# Mutating a minibinder against a DUF6894 protein

The target is a DUF6894 domain-containing protein from Methylobacterium sp. R2-1.

Target sequence: MPRFFFHLRTPDGFDQDDVGLDLAGVECAYLEAYAAVPAISADLLREKANPYRHTLEIMDASGNLLMELPFSEVLEERRQPSPPDQRRRWHEAQAEMERTACLIADVQAEQAALRATLAETKRLLAEARKATGRT

Starting binder: RRRRRRRLRRRLGRFWFYLSQLLRFFGVFFELVDDAFDVVDEIDDIDDDDDDDDNDDLARLLSKAAKSLKTILRKLIELAYSMFRMFYYMIDLA

Here is the predicted structure of the unmutated complex.
């Protein structure tokens, strides 16, 4: 599973995530980051910091910036009562992200299985060439 | 102002990331197709006088590989459609 790093950009600096999480894809990393923001915001408020000035930066193990998630974007969505249509669309977007993650995992598994099948076929061909000699 | 333009660029950047991942999976798929053709060429180099059991095993493995290639292609198309739907919902929320 790829590893994702959730760095925190603050007004005073940059708080690096040295540990990371092993997740199926960047869609899972986004959902994990989105779910984490309220808890981090509560901790920041206890320290008398303003969560609206914070951003999570999701990076891969190579240090490539994949996504930015401003706390304001998350907290603004939770603060406003949404019309029923807007809540439905948000849930549909989340469901589509989960479907995309499942499809990515399925493609990876099928490609690995095909590699194994082709490797076994090559092995049988090599055994057949041994039995008959070079052609 | 600039904040709304930055939000749109971030959403387009997320779409670009997913598109690059899809292209990478197609690249791996084409490598596997090339591998499969190389295996078929190796089979063509082997004479017809091989034992029935060996030919039956090779035919079974080639059929499995062909089915797997069809499955991978179908899932890649489904993945592309899922990414377009996700992008549509993200734009519609804006």
């Amino acid at each position: 599973m790829p590893r994702f790093f959730f760095h925190l950009r603050t007004p005073d600096g940059f708080d690096q995530d040295d540990v990371g999480l092993d997740l199926a894809g960047v869609e899972c990393a986004y959902l994990e980051a989105y779910a984490a923001v309220p808890a981090i915001s509560a901790d920041l408020l206890r320290e008398k910091a303003n969560p609206y000035r914070h951003t999570l930066e999701i990076m891969d193990a190579s240090g490539n910036l994949l996504m930015e998630l401003p706390f304001s974007e998350v907290l603004e969505e939770r603060r406003q009562p949404s019309p029923p249509d807007q809540r439905r669309r948000w849930h549909e977007a989340q469901a589509e992200m989960e479907r995309t993650a499942c499809l990515i995992a399925d493609v990876q598994a099928e490609q690995a299985a095909l590699r194994a099948t082709l490797a076994e076929t090559k092995r049988l061909l090599a055994e057949a060439r041994k039995a008959t000699g070079r052609t | 102002r600039r904040r709304r333009r930055r939000r749109l660029r971030r959403r387009l950047g997320r779409f670009w990331f997913y598109l690059s991942q899809l292209l990478r999976f197609f690249g791996v798929f084409f490598e596997l197709v090339d591998d499969a053709f190389d295996v078929v060429d190796e089979i063509d180099d082997i004479d017809d006088d091989d034992d029935d059991d060996d030919n039956d095993d090779l035919a079974r493995l080639l059929s499995k590989a062909a089915k797997s290639l069809k499955t991978i292609l179908r899932k890649l198309i489904e993945l592309a459609y899922s990414m377009f739907r996700m992008f549509y919902y993200m734009i519609d929320l804006a």

Every structure and binding effect here is a computer prediction, not a measurement.

## The middle and far end of the target's long helix

Design 1, F17M+L32Q+L58A, is predicted to bind much like the starting binder, which remains the reference. In binder helix 1, M17 loses target V26 and L66, while Q32 trades some packing for a hydrogen bond to the target's Q111 backbone. In helix 2, A58 keeps target L125 but loses L124. Gains and losses may cancel.

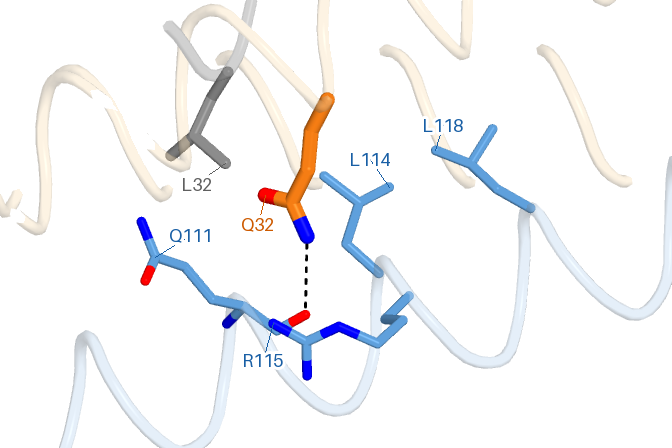
L32Q beside target Q111, L114 and R115, with the old side chain gray, the new one orange and target residues blue. Here and below, any dashes link polar atoms that lie close in one sampled model; the discussion ignores those that don't recur across predictions.

Design 2 puts K75S+R85Q in helix 2 and is predicted to impair binding. The neutral replacements give up salt bridges to target D106 and E96, respectively, and the binder shifts. Those charge pairs probably matter more than relieving the repulsion between binder R85 and target R99.

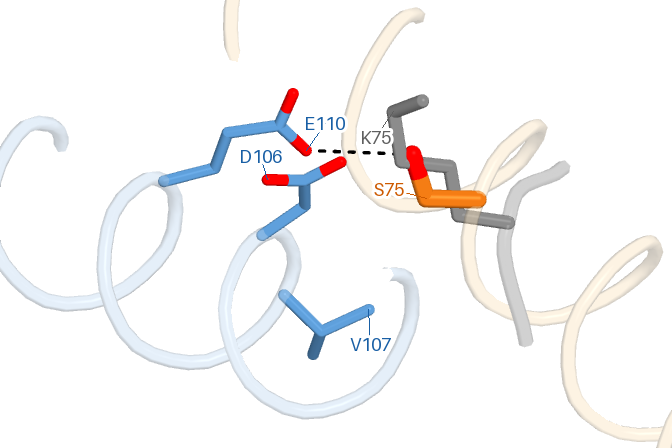
K75S near target D106, V107 and E110.

With R11Y+V28I, design 3 leaves predicted binding about the same. In helix 1, Y11 finds no lasting partner, and I28 rests against target Q111 as valine does, so its extra carbon seems to add little.

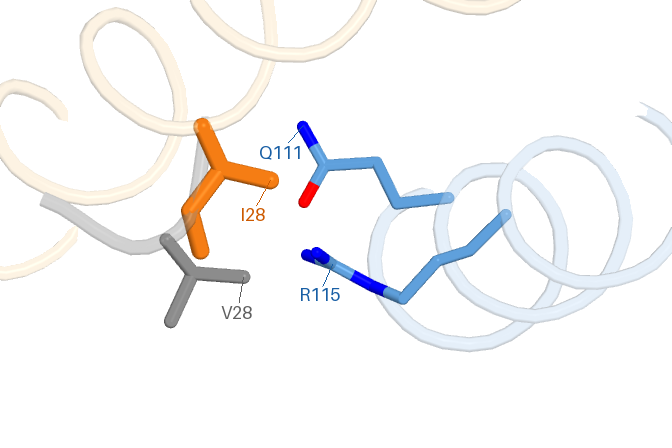
V28I beside target Q111 and R115.

Design 4, L32Q+I46L, is predicted to improve binding and becomes the reference. Q32 again bonds to the target's Q111 backbone while staying against L114. Late in helix 1, L46 settles onto target L125, which isoleucine only grazes. Leucine's shape may fit this hydrophobic spot better, though neither mutation is tested alone.

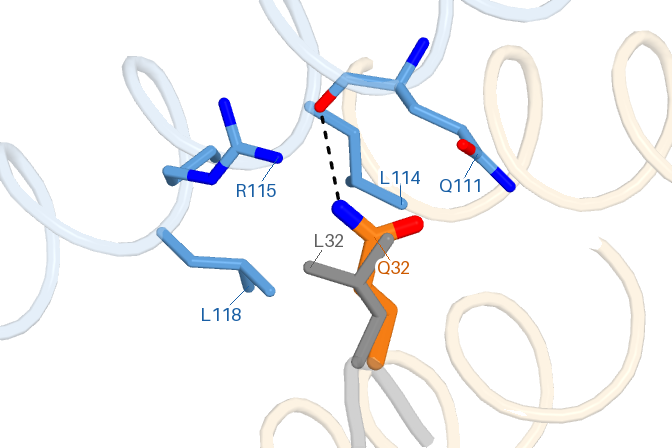
L32Q among target Q111, L114, R115 and L118.

Q32K+K64R, in design 5, is predicted to impair binding. K32 loses the backbone hydrogen bond and brings a positive charge near target R115, a likely repulsion. In helix 2, R64 makes weaker contact with target T117 than lysine does.

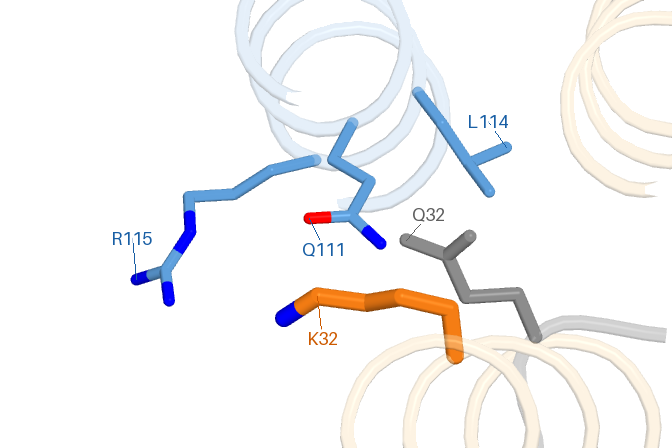
Q32K near target Q111, L114 and R115.

## The binder's two ends and the surface around target W90

Design 6 carries I43K+Y89V, with little predicted effect on binding. K43 in helix 1 nearly loses target L125, and V89, late in helix 2, keeps target A93 but not E92 or E96. A new contact between binder L62 and target T121 may compensate.

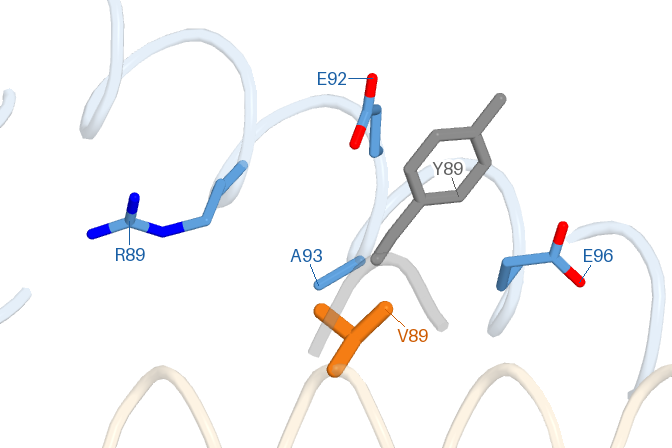
Y89V beside target E92, A93 and E96.

For design 7, R10T+F17L, predicted binding holds steady. Early in helix 1, T10 gives up target P70, and L17 moves from target V26 to L66 and M67, exchanging hydrophobic partners. Binder R11 gains a salt bridge to target E77 as binder D49 loses its own to target R134.

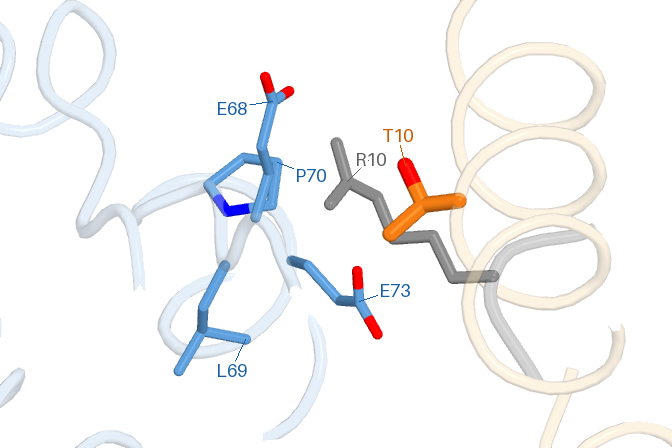
R10T near target E68, P70 and E73.

Design 8 combines R11Y+A36I and is predicted to improve binding, making it the new reference. Y11 lies against target A93 and M97, where arginine has no stable contact. Further along helix 1, I36 covers target L118 more fully than alanine. Both plausibly bury hydrophobic surface, but Y11 makes no such contacts in design 3, so its value may depend on context.

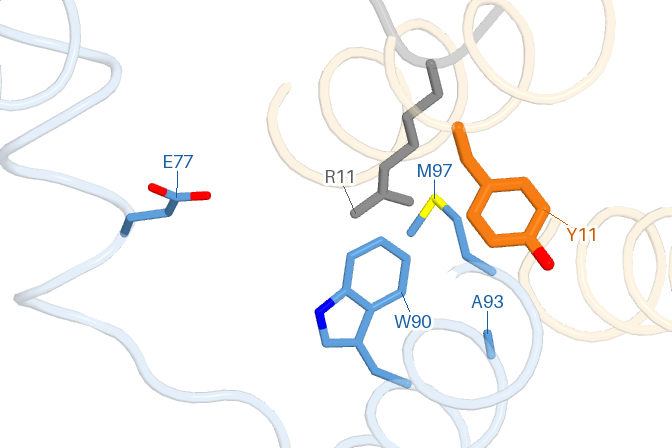
R11Y among target E77, W90, A93 and M97.

## Along both binder helices

F25A+I91V leaves design 9 level with the reference in predicted binding. Midway along helix 1, A25 loses the ring's contacts with target I104, V107 and Q108 but retains the backbone hydrogen bond to Q111. Binder Q21 now meets target I104, perhaps offsetting the loss. Binder position 91 stays off the interface.

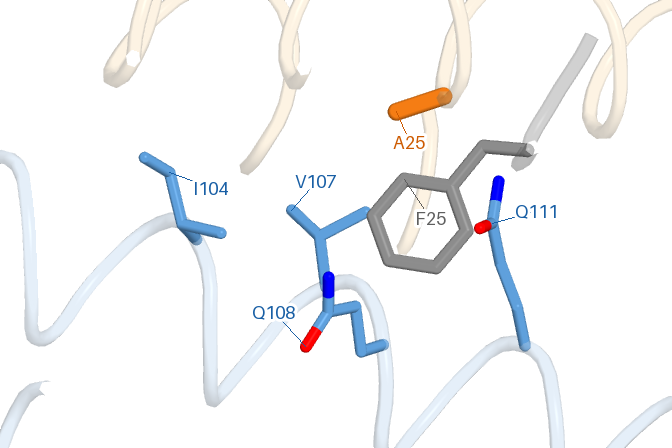
F25A facing target I104, V107, Q108 and Q111.

Design 10, E42L+L61V+T71S, is predicted to impair binding. L42 adds contact with target K122 and S71 hydrogen-bonds to target E110, but the shorter V61 in helix 2 loses target E120. Far away, binder Y11 leaves target A93 and M97. That loss may contribute, though it cannot be traced to one mutation.

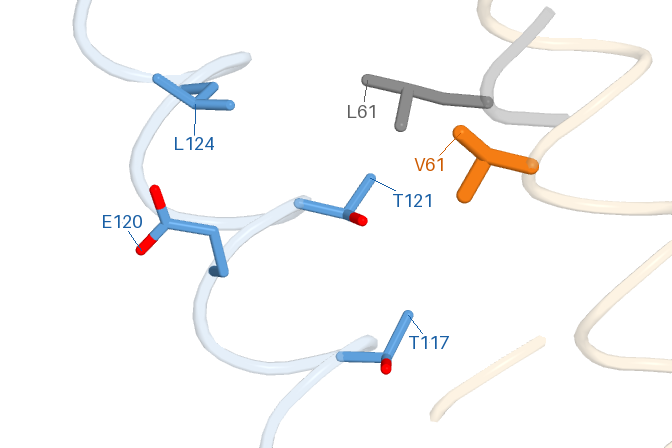
L61V beside target T117, E120 and T121.

In design 11, L46E+L93A is also predicted to impair binding. E46 loses target L125 and R129, suggesting that a carboxylate suits this spot poorly despite the nearby arginine. At the end of helix 2, A93 keeps target W90, drops R89 and gains a backbone hydrogen bond to Q86. Binder Y11 again leaves target A93 and M97.

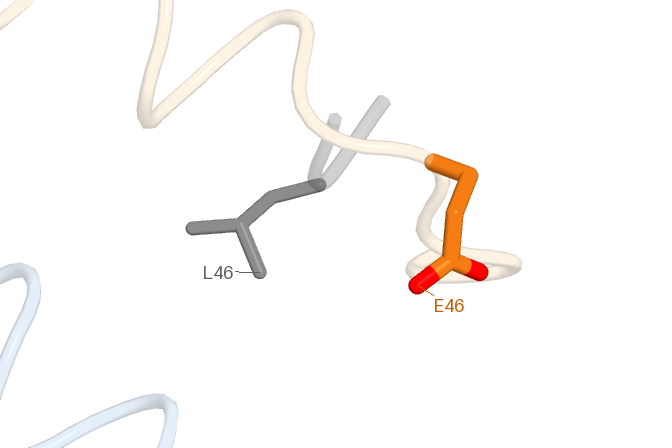
L46E, with the old binder laid onto the new pose.

Design 12 introduces R4H+F17M+Q21E, is predicted to improve binding and takes over as the reference. At the start of helix 1, R4 only brushes target Q86, whereas H4 hydrogen-bonds to Q86 and W90 and rests against the tryptophan. Contacts at binder positions 17 and 21 remain absent or faint. Histidine's polar ring is thus a plausible cause, although it is not isolated.

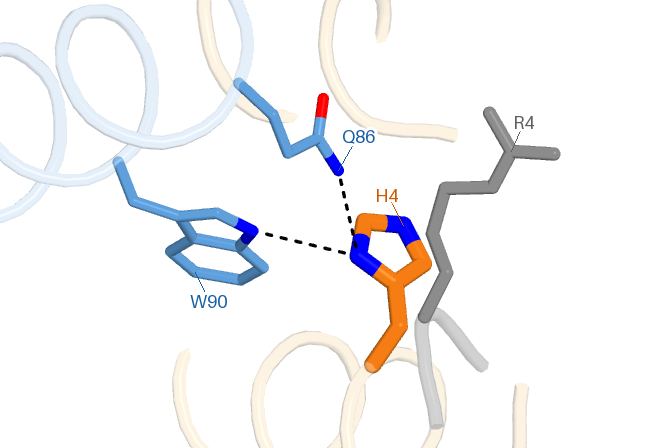
R4H beside target Q86 and W90, with the old binder overlaid on the new pose.

R7V+D54Y makes no clear difference to predicted binding in design 13. V7 touches target W90 as arginine does. Early in helix 2, Y54 spreads across target L124, E127 and A128, well beyond aspartate's reach. The contacts do not explain why this brings no gain.

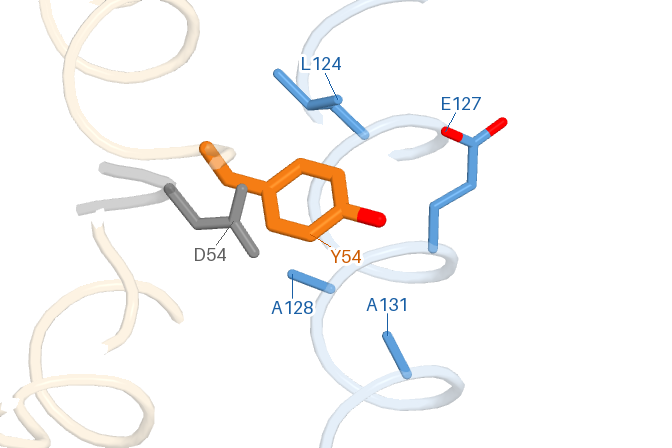
D54Y near target L124, E127 and A128.

## The central stretch of binder helix 1 and its surroundings

Design 14, F25G+D92E, is predicted to bind about as well as the reference. G25 keeps its backbone bond to target Q111, while binder E21 engages target I104 and Q108. As in design 9, a neighbor seems to cover for the missing ring. Binder E92 still touches target R89, but without aspartate's salt bridge.

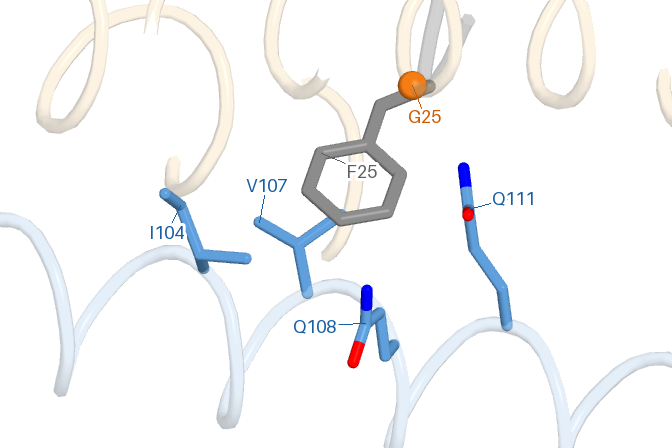
F25G facing target I104, V107, Q108 and Q111.

With Y18M+I72T, design 15 shows essentially unchanged predicted binding. M18 retains target T100, A101 and I104 but loses M97. In helix 2, the smaller T72 keeps target Q111 and loses E110 and L114. A hydrogen bond from binder S68 to target E110 may make up some of the difference.

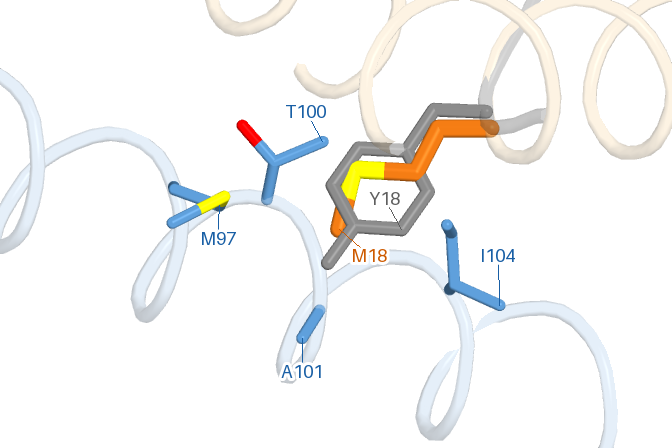
Y18M near target M97, T100, A101 and I104, with the old binder overlaid on the new pose.

Design 16, V28A+L61S, is predicted to be neutral for binding. A28 scarcely reaches valine's partner, target Q111. S61 loses target E120 but hydrogen-bonds to T121, so a polar contact may substitute for leucine's bulk.

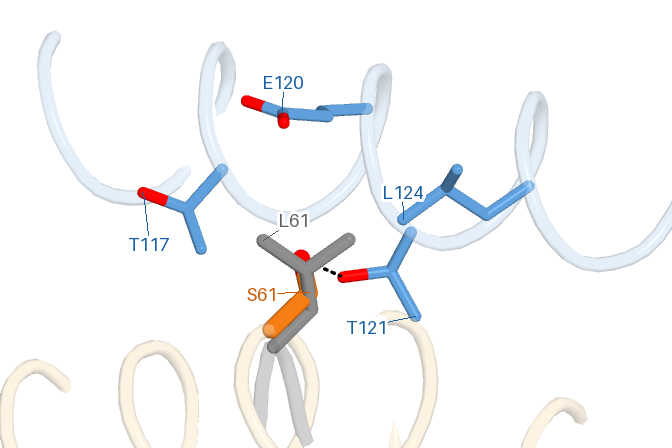
L61S beside target E120 and T121, with the old binder overlaid on the new pose.

In design 17, G13Q+Y18M is predicted to improve binding, and both mutations are kept. Q13 reaches M67 on a target strand, where glycine makes no lasting contact. M18 holds target M97, T100 and I104 and trades A101 for E27, spanning two target helices. Nearby, binder R6, R7 and R10 gain contacts with target E73, S82 and Y30, respectively. Since Y18M also appears in the neutral design 15, the benefit may come from Q13 or from the pair reseating helix 1.

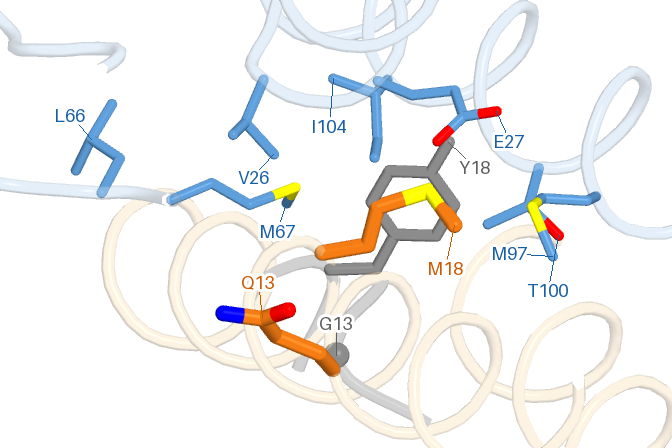
G13Q+Y18M near target E27, M67, M97 and I104, with the old binder overlaid on the new pose.

## The whole interface

Design 17 is the best overall, with a confidently modelled interface and far better predicted binding than the start. It carries R4H+R11Y+G13Q+F17M+Y18M+Q21E+L32Q+A36I+I46L.

Final binder: RRRHRRRLRRYLQRFWMMLSELLRFFGVFFEQVDDIFDVVDEIDDLDDDDDDDDNDDLARLLSKAAKSLKTILRKLIELAYSMFRMFYYMIDLA

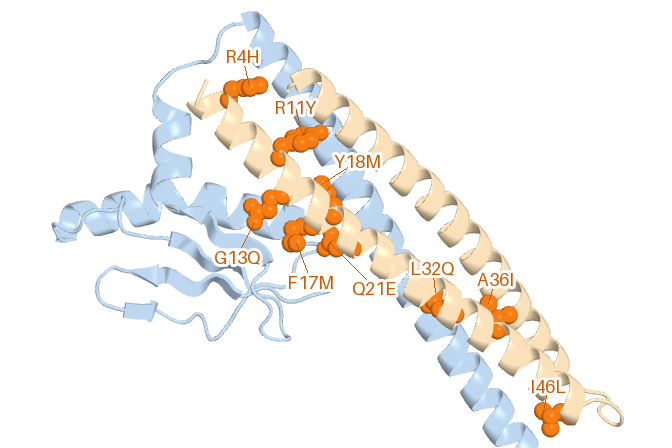
The final complex, with the target pale blue, the binder pale orange and side chains that differ from the start as orange spheres.

The predictions favor two binder helices lying along the target's long helix. Hydrophobic side chains at binder positions 36, 46, 69 and 79 cover it around target L118, A128, L114 and I104, respectively. Among them, the favored polar residues are a neutral hydrogen-bond donor at binder position 32 for the target's Q111 backbone, and positive charges at 75 and 85 opposite target D106 and E96.

Early in helix 1, the favored combination has a polar ring at position 4 for target Q86 and W90, and an aromatic at 11 for target A93 and M97. It adds a side chain at 13 long enough to reach target M67, and a flexible hydrophobic one at 18.

Binder positions 17, 25 and 28 appear tolerant, and extra bulk at 54 shows no clear benefit. Although every mutation is judged alongside others, the predictions argue against a positive charge at 32, a carboxylate at 46, neutralizing 75 and 85 together, and changes that pull binder Y11 away from target A93 and M97.